# Editing a nanobody against a DUF1330 protein

The target is a DUF1330 domain-containing protein from Actinomycetes.

Target sequence: MNIDEREALVLCCLLWAAPGHADDLSDYEDRVLSLLGDHDGAVVHRAIADGEDGRPNEVQIYRFGSRDALESYLSDPRRTAMSEERDRVIARTQLFPIRLTSGGGAS

Starting nanobody: EVQLVESGGGLVQPGGSLRLSCAASGFLFILYPMGWFRQAPGQEREFVALISPTGNKTDYSDSAKGRFTISRDNAKNTVYLQMNSLKPEDTGVYFCAATNDFRSRISIDDFNYWGQGTQVTVSS

The two are predicted to dock like this:
Amino acid sequence: MNIDEREALVLCCLLWAAPGHADDLSDYEDRVLSLLGDHDGAVVHRAIADGEDGRPNEVQIYRFGSRDALESYLSDPRRTAMSEERDRVIARTQLFPIRLTSGGGAS
Amino acid sequence: EVQLVESGGGLVQPGGSLRLSCAASGFLFILYPMGWFRQAPGQEREFVALISPTGNKTDYSDSAKGRFTISRDNAKNTVYLQMNSLKPEDTGVYFCAATNDFRSRISIDDFNYWGQGTQVTVSS
């Protein structure tokens, strides 16, 4: 059983919009996230926040079937062609691996 | 444990070239923007170059532009700094660094992980 492979490729992405661009960030993310399925990837959760007090405008959790799939997505020419728009509408990004809990604490 | 291990430093004459390497382990390398910084004796550590996770964007200090090239090989978990036309003022310890906090105005305080450094000496 290859549990580490599946758990190692769950990612959390925190996104901060450039000033005045919260809706533009969301529109950009709609388009770029639509590419995930071509790369053995899927959105697990996507949360929209108000961006107040230094908080991110979006928190996204996604999964990829392999490291190669993640690299394929990040390098997709359709995604990289949008990099000028991304730089205009997104001020800051944090992206890091996470592990979702399984069999969580029932009480 | 995250490790960044620099290599390729040494003594070189003015006008010469060196290629620095940084081997990374303990994290998923393709997620991390990578940078090179340097520190001369008695000076603060200063930014040299930055590369995005996939390598499609780079940034350089004014002193590095046109002479230095940052690159990465994500299959080998390695980032490189090709240094050409070296000058005595390039002398210092060169540090590899990684961050998961990517923004257009990345500073030294944004970097989470650091190597131990490799010495570069440019002297006639």

Every structure and binding effect here is computed rather than measured.

## Step 1: L31Y, T54S, R103D

Binder Leu31 rests against target Leu11, Leu70, Leu95 and Phe96, while binder Thr54 meets target Leu74 and binder Arg103 neighbors target Arg92. What if all three change?

Prediction: Binding is greatly reduced, with no reliable bound arrangement. Tyrosine may fit the hydrophobic patch poorly, though any of the edits could be responsible.

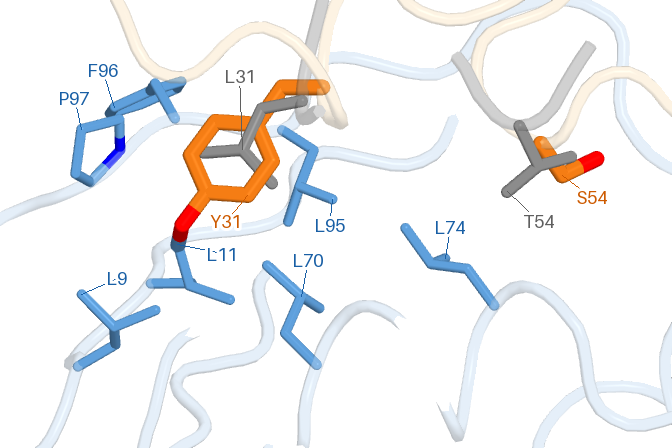
L31Y and T54S near target Leu11, Leu74 and Leu95, with old side chains gray, new ones orange and target residues blue. The close-ups each come from a single predicted structure, whose polar contacts are dashed; only those that persist from model to model count as bonds in the text.

## Step 2: I30T

In CDR1, binder Ile30 leans on the target's helical Leu70, Glu71 and Leu74. Can threonine stand in?

Prediction: This edit alone sharply reduces binding and leaves the nanobody's placement uncertain. A smaller, polar side chain probably covers those leucines poorly.

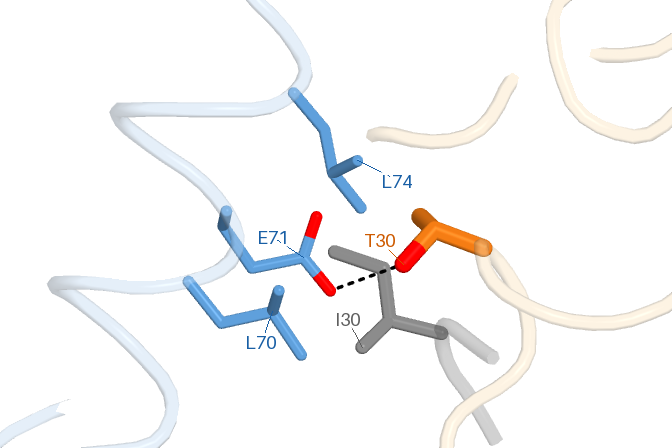
I30T beside target Leu70, Glu71 and Leu74.

## Step 3: L31H, N100E, R103K

Binder Leu31 occupies the hydrophobic patch, binder Asn100 pairs backbones with target Leu95, and binder Arg103 touches target Arg92. How do their replacements fare?

Prediction: Binding is much reduced, and no dependable complex emerges. Polar or charged groups near target Leu95 may be costly, but the edits' effects cannot be separated.

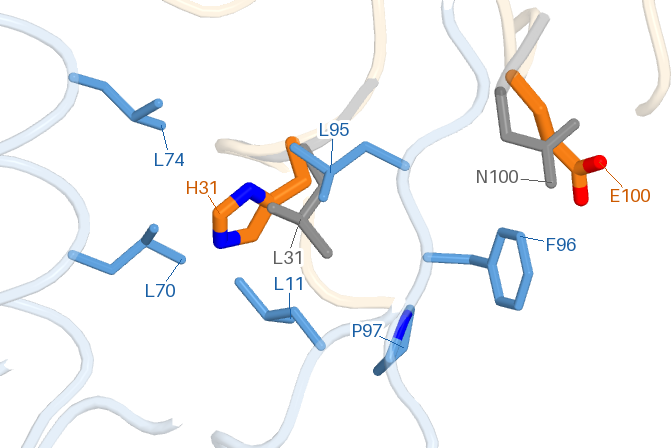
L31H and N100E, overlaid on the parent's pose, near target Leu11, Leu95 and Phe96.

## Step 4: T54I

In CDR2, binder Thr54 touches target Leu74. What does isoleucine do here?

Prediction: Binding is improved, and T54I enters the parent sequence, the design that later edits build on. Ile54 meets the same leucine, which likely prefers a fully nonpolar neighbor.

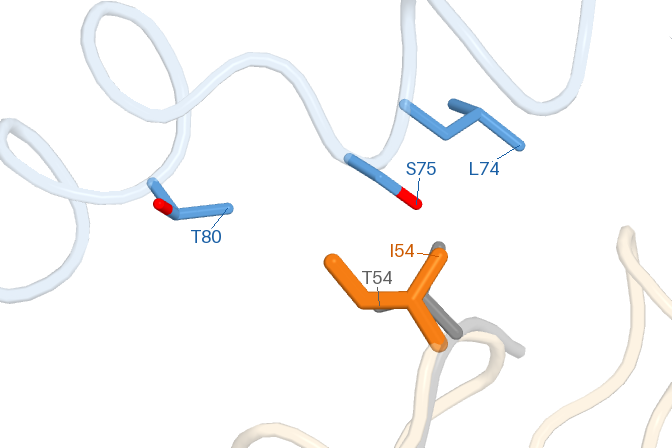
T54I with target Leu74, Ser75 and Thr80.

## Step 5: F102Q

In CDR3, binder Phe102 forms a backbone hydrogen bond with target Thr93. Does its ring matter?

Prediction: Binding is essentially unchanged, so the parent sequence keeps phenylalanine. Glutamine makes the same backbone bond, which may explain the tolerance.

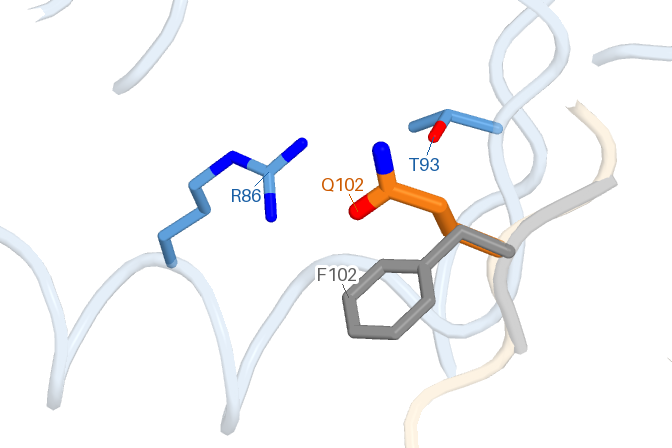
F102Q near target Arg86 and Thr93.

## Step 6: L31T, I54L, N100D

Binder Leu31 now contacts target Leu11, Leu95 and Pro97. Binder Ile54 meets target Leu74, and binder Asn100 skims the target strand from Thr93 to Phe96. What follows from editing all three?

Prediction: Binding is strongly reduced. Thr31 retains only target Leu95, Leu54 stays on target Leu74, and Asp100 hydrogen-bonds to target Gln94. Binder Ser104 loses its backbone bond to target Ala91. These losses may contribute, though no edit is isolated.

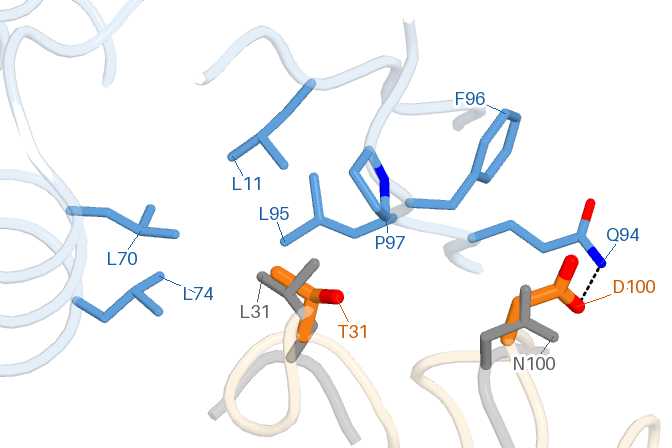
L31T and N100D near target Leu11, Gln94, Leu95 and Pro97.

## Step 7: L31T, P53L, F102Q

Binder Leu31 sits in the hydrophobic patch, binder Pro53 has no stable partner, and binder Phe102 pairs with target Thr93. How does this combination behave?

Prediction: Binding is greatly improved, and all three edits join the parent sequence. Thr31 touches target Leu95, Leu53 grazes target Leu74 and Leu95, and Gln102 adds a hydrogen bond to target Thr93. Leu53 may complement the smaller Thr31, but the credit belongs to the set.

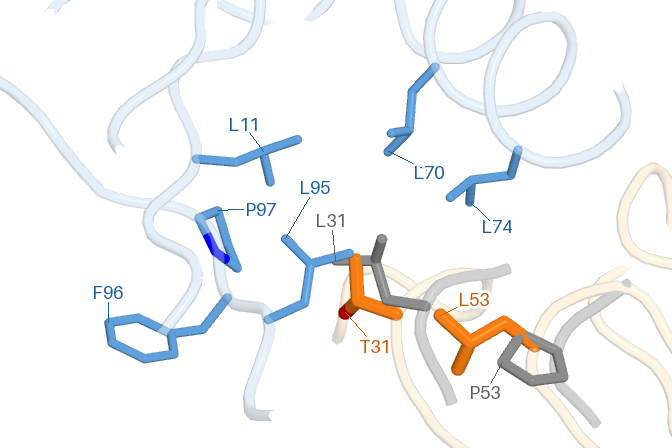
L31T and P53L near target Leu74 and Leu95.

## Step 8: I30L, R103K, D109E

Binder Ile30 contacts target Glu71 and Leu74, binder Arg103 lies against target Arg92, and binder Asp109 makes no lasting contact. Do conservative swaps make a difference?

Prediction: Improved binding carries all three into the parent sequence. Leu30 also reaches target Leu70, Lys103 remains beside target Arg92, and Glu109 stays unengaged. Binder framework residue Asn74 gains a hydrogen bond to target Glu71. A closer fit along the helix is a plausible reason.

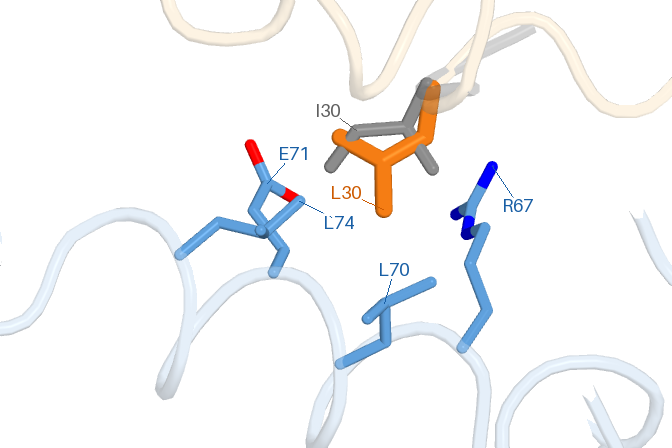
I30L against target Leu70, Glu71 and Leu74.

## Step 9: L30I, K57S, D101R

Binder Leu30 lies along the helix, while binder Lys57 and Asp101 form salt bridges with target Asp87 and Arg92, respectively. What happens when these are replaced?

Prediction: Binding is severely reduced. Ile30 loses target Leu70, Ser57 disengages, and Arg101 puts a positive charge beside target Arg92. Losing the salt bridges probably contributes.

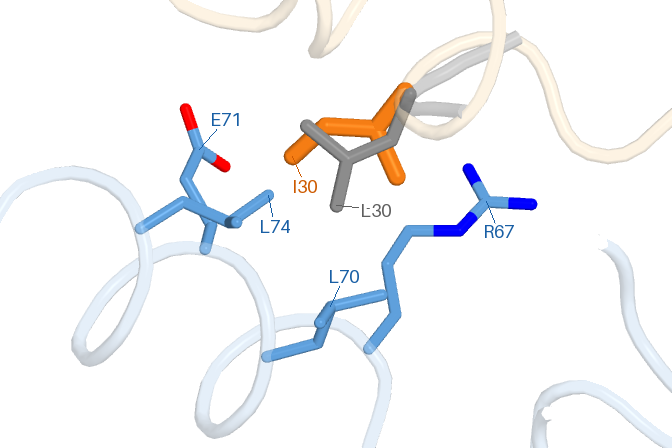
L30I beside target Leu70, Glu71 and Leu74.

## Step 10: Q102F

Binder Gln102 rests on target Thr93 and bonds to its backbone. What if phenylalanine returns?

Prediction: Binding is reduced. Phe102 keeps the backbone bond and even reaches target Leu95, so the contacts do not explain the result. Given the tie in step 5, the preference seems to depend on the surrounding sequence.

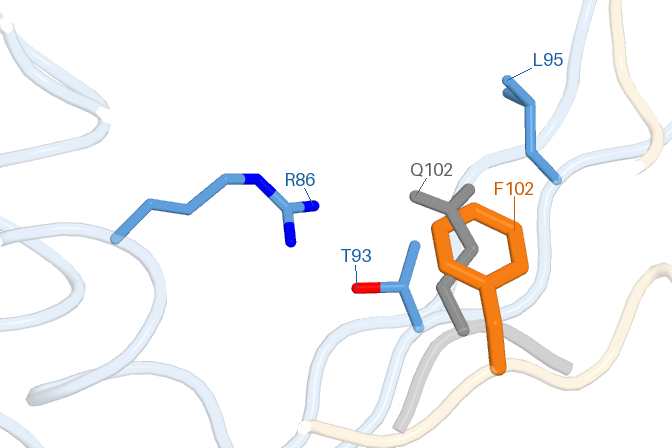
Q102F with target Arg86, Thr93 and Leu95.

## Step 11: L28R, I54V, D101L

Binder Leu28 touches target Pro97, binder Ile54 covers target Leu74 and Ser75, and binder Asp101 bonds with target Arg92 and Gln94. Where do these edits lead?

Prediction: They greatly reduce binding. Arg28 keeps target Pro97, but Val54 loses target Ser75. Leu101 touches its old partners without the salt bridge or hydrogen bond, likely part of the cost.

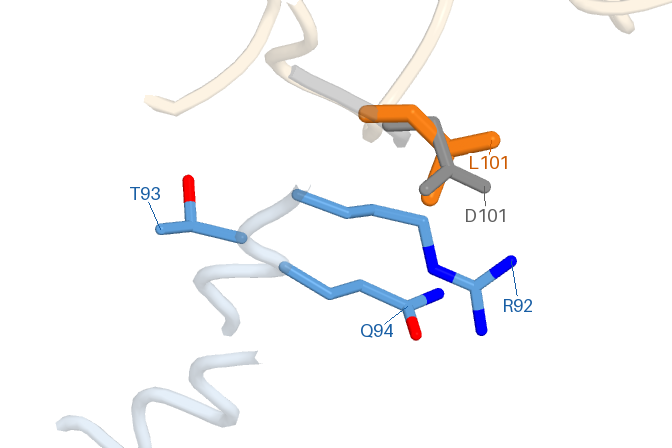
D101L beside target Arg92 and Gln94.

## Step 12: T31I, I54Q, D101L

Binder Thr31 contacts target Leu95, binder Ile54 sits on the helix, and binder Asp101 pairs with target Arg92. Can polar and nonpolar groups be redistributed?

Prediction: Binding is heavily reduced. Ile31 adds target Phe96 and Pro97, but Gln54 only brushes target Leu74, Arg79 and Thr80, and Leu101 forms no salt bridge. The losses seem to outweigh the extra packing.

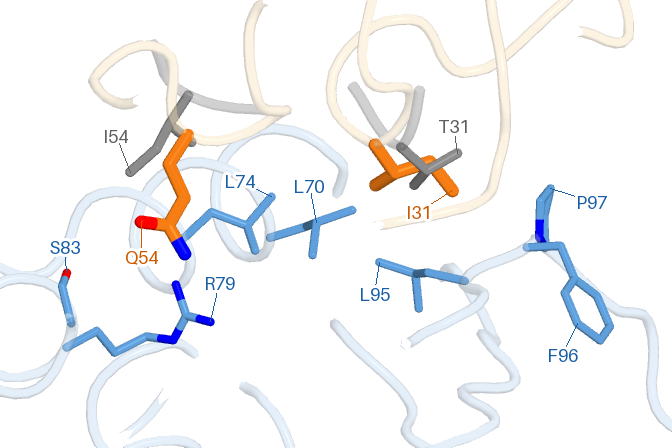
T31I and I54Q near target Leu74, Arg79, Leu95 and Phe96.

## Step 13: L30P, T31V, D101E

Binder Leu30 spans target Leu70, Glu71 and Leu74, while binder Thr31 and Asp101 hold the target strand at Leu95, Arg92 and Gln94. How does this trio compare?

Prediction: Binding is reduced. Val31 and Glu101 preserve their contacts, whereas Pro30 touches target Arg67 and Glu71. Its departure from the helix's leucines is a possible cause.

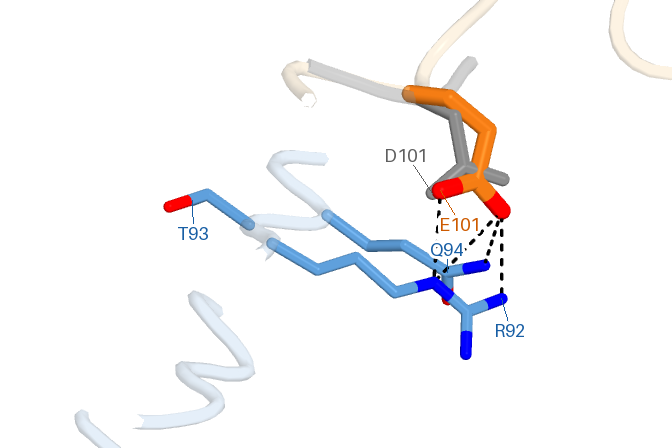
D101E with target Arg92 and Gln94.

## Step 14: T31E

Binder Thr31 sits against target Leu95. What does a negative charge do here?

Prediction: It sharply reduces binding. Glu31 shifts to target Phe96, and binder Leu28 and Leu30 lose target Pro97 and Leu74, respectively. This nonpolar patch probably cannot repay the cost of stripping water from a carboxylate.

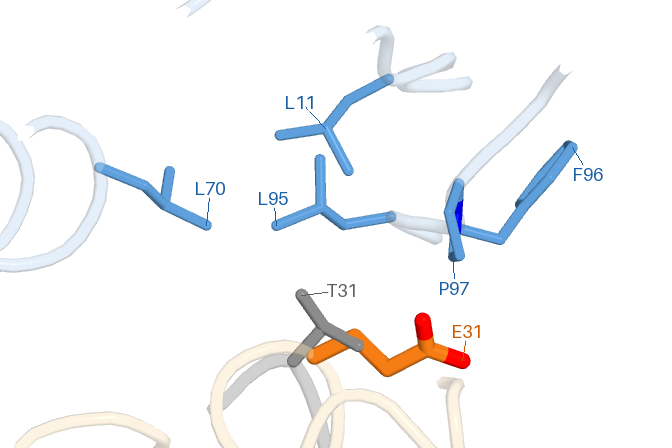
T31E near target Leu95, Phe96 and Pro97.

## Step 15: L30G

Binder Leu30 covers target Leu70, Glu71 and Leu74. Is a side chain needed?

Prediction: Without one, binding is greatly reduced. Gly30 scarcely reaches target Glu71 and Leu74. As with threonine, missing hydrophobic bulk is the likely reason.

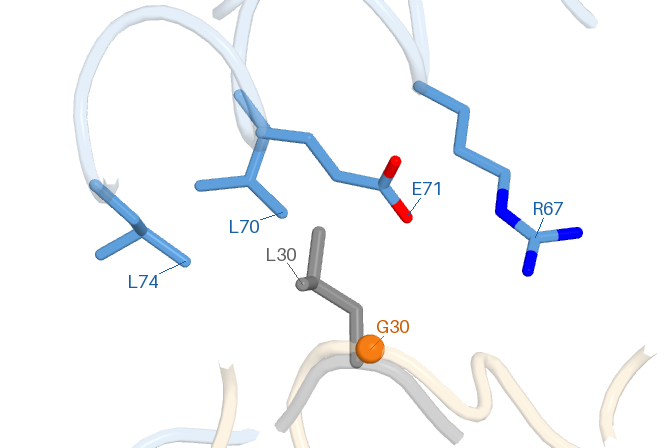
L30G facing target Leu70, Glu71 and Leu74.

## Step 16: L28V, K57R, D101E

Binder Leu28 meets target Pro97, and binder Lys57 and Asp101 bridge to target Asp87 and Arg92. What comes of changing shapes while keeping charges?

Prediction: Binding is reduced, although the salt bridges survive and Val28 adds target Leu9 and Arg67. Arg57 loses lysine's packing against target Asp87, but the contacts offer no clear explanation.

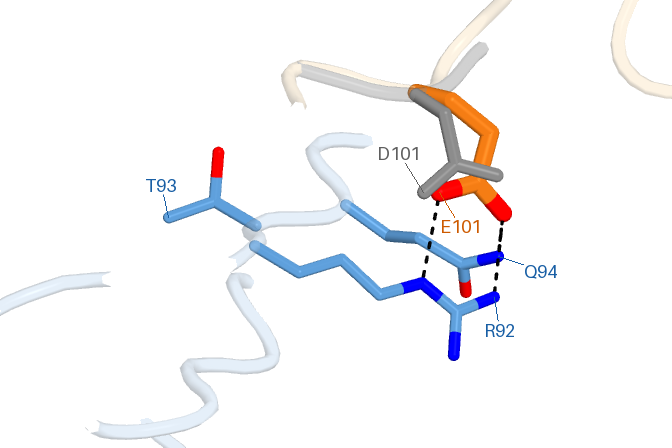
D101E near target Arg92, Thr93 and Gln94.

## Step 17: L28I, L30I, K57N

Binder Leu28 touches target Pro97, binder Leu30 lines the helix, and binder Lys57 pairs with target Asp87. How do two isoleucines and an asparagine fare?

Prediction: Binding is much reduced. Ile28 adds target Arg67 and Ile30 keeps the helix contacts, but Asn57 disengages and binder Asn74 loses its bond to target Glu71. The missing salt bridge is a plausible contributor.

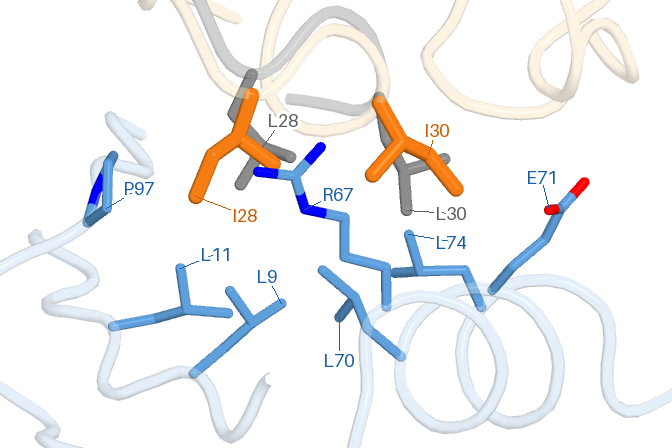
L28I and L30I near target Arg67, Leu70, Leu74 and Pro97.

## Step 18: K103Y

Binder Lys103 lies against target Arg92, positive beside positive. What happens with an uncharged ring?

Prediction: Binding is reduced. Tyr103 still touches target Arg92 and removes the like-charge pairing, while binder Gln102 loses packing with target Thr93. The cause is unclear.

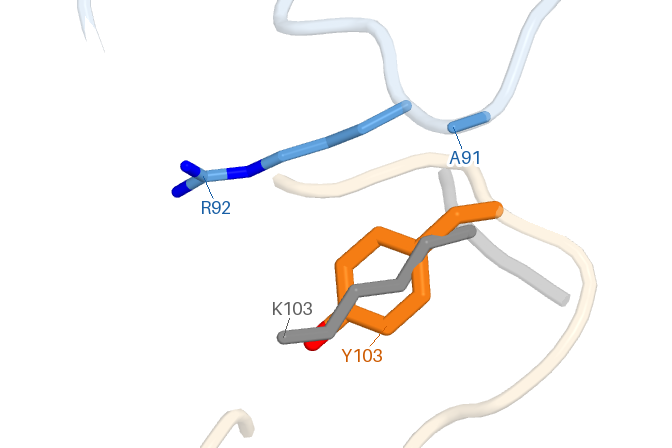
K103Y beside target Ala91 and Arg92.

## What this target wants

The best predicted design is the parent sequence from step 8, carrying I30L, L31T, P53L, T54I, F102Q, R103K and D109E. Its interface is confidently modelled, and predicted binding is greatly improved over the start.

Final nanobody: EVQLVESGGGLVQPGGSLRLSCAASGFLFLTYPMGWFRQAPGQEREFVALISLIGNKTDYSDSAKGRFTISRDNAKNTVYLQMNSLKPEDTGVYFCAATNDQKSRISIEDFNYWGQGTQVTVSS

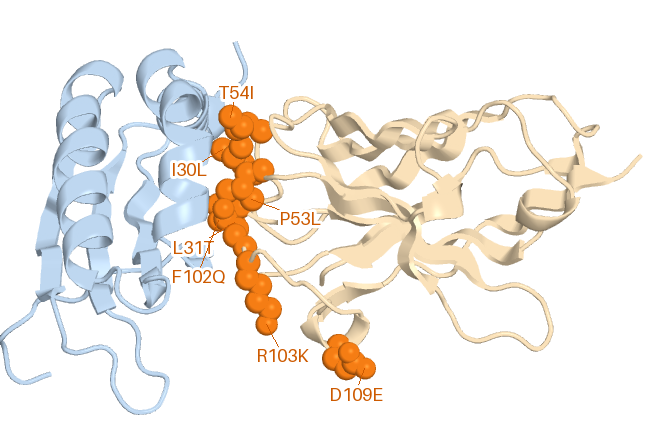
The final complex, with the target pale blue, the binder pale orange and side chains that differ from the start as orange spheres.

The predictions favor nonpolar bulk against the target helix bearing Leu70 and Leu74, supplied by binder Leu30 and Ile54. Near target Leu95, they favor a small, uncharged binder Thr31 when accompanied by binder Leu53 and Gln102, which pairs backbones with target Thr93.

They also favor salt bridges from binder Lys57 to target Asp87 and from binder Asp101 to target Arg92, though neither position is edited alone. At binder position 103, lysine is preferred to tyrosine despite the neighboring positive charge.

For predicted binding, avoid tiny or polar residues at binder position 30, a negative charge at 31, and combinations that give up either salt bridge.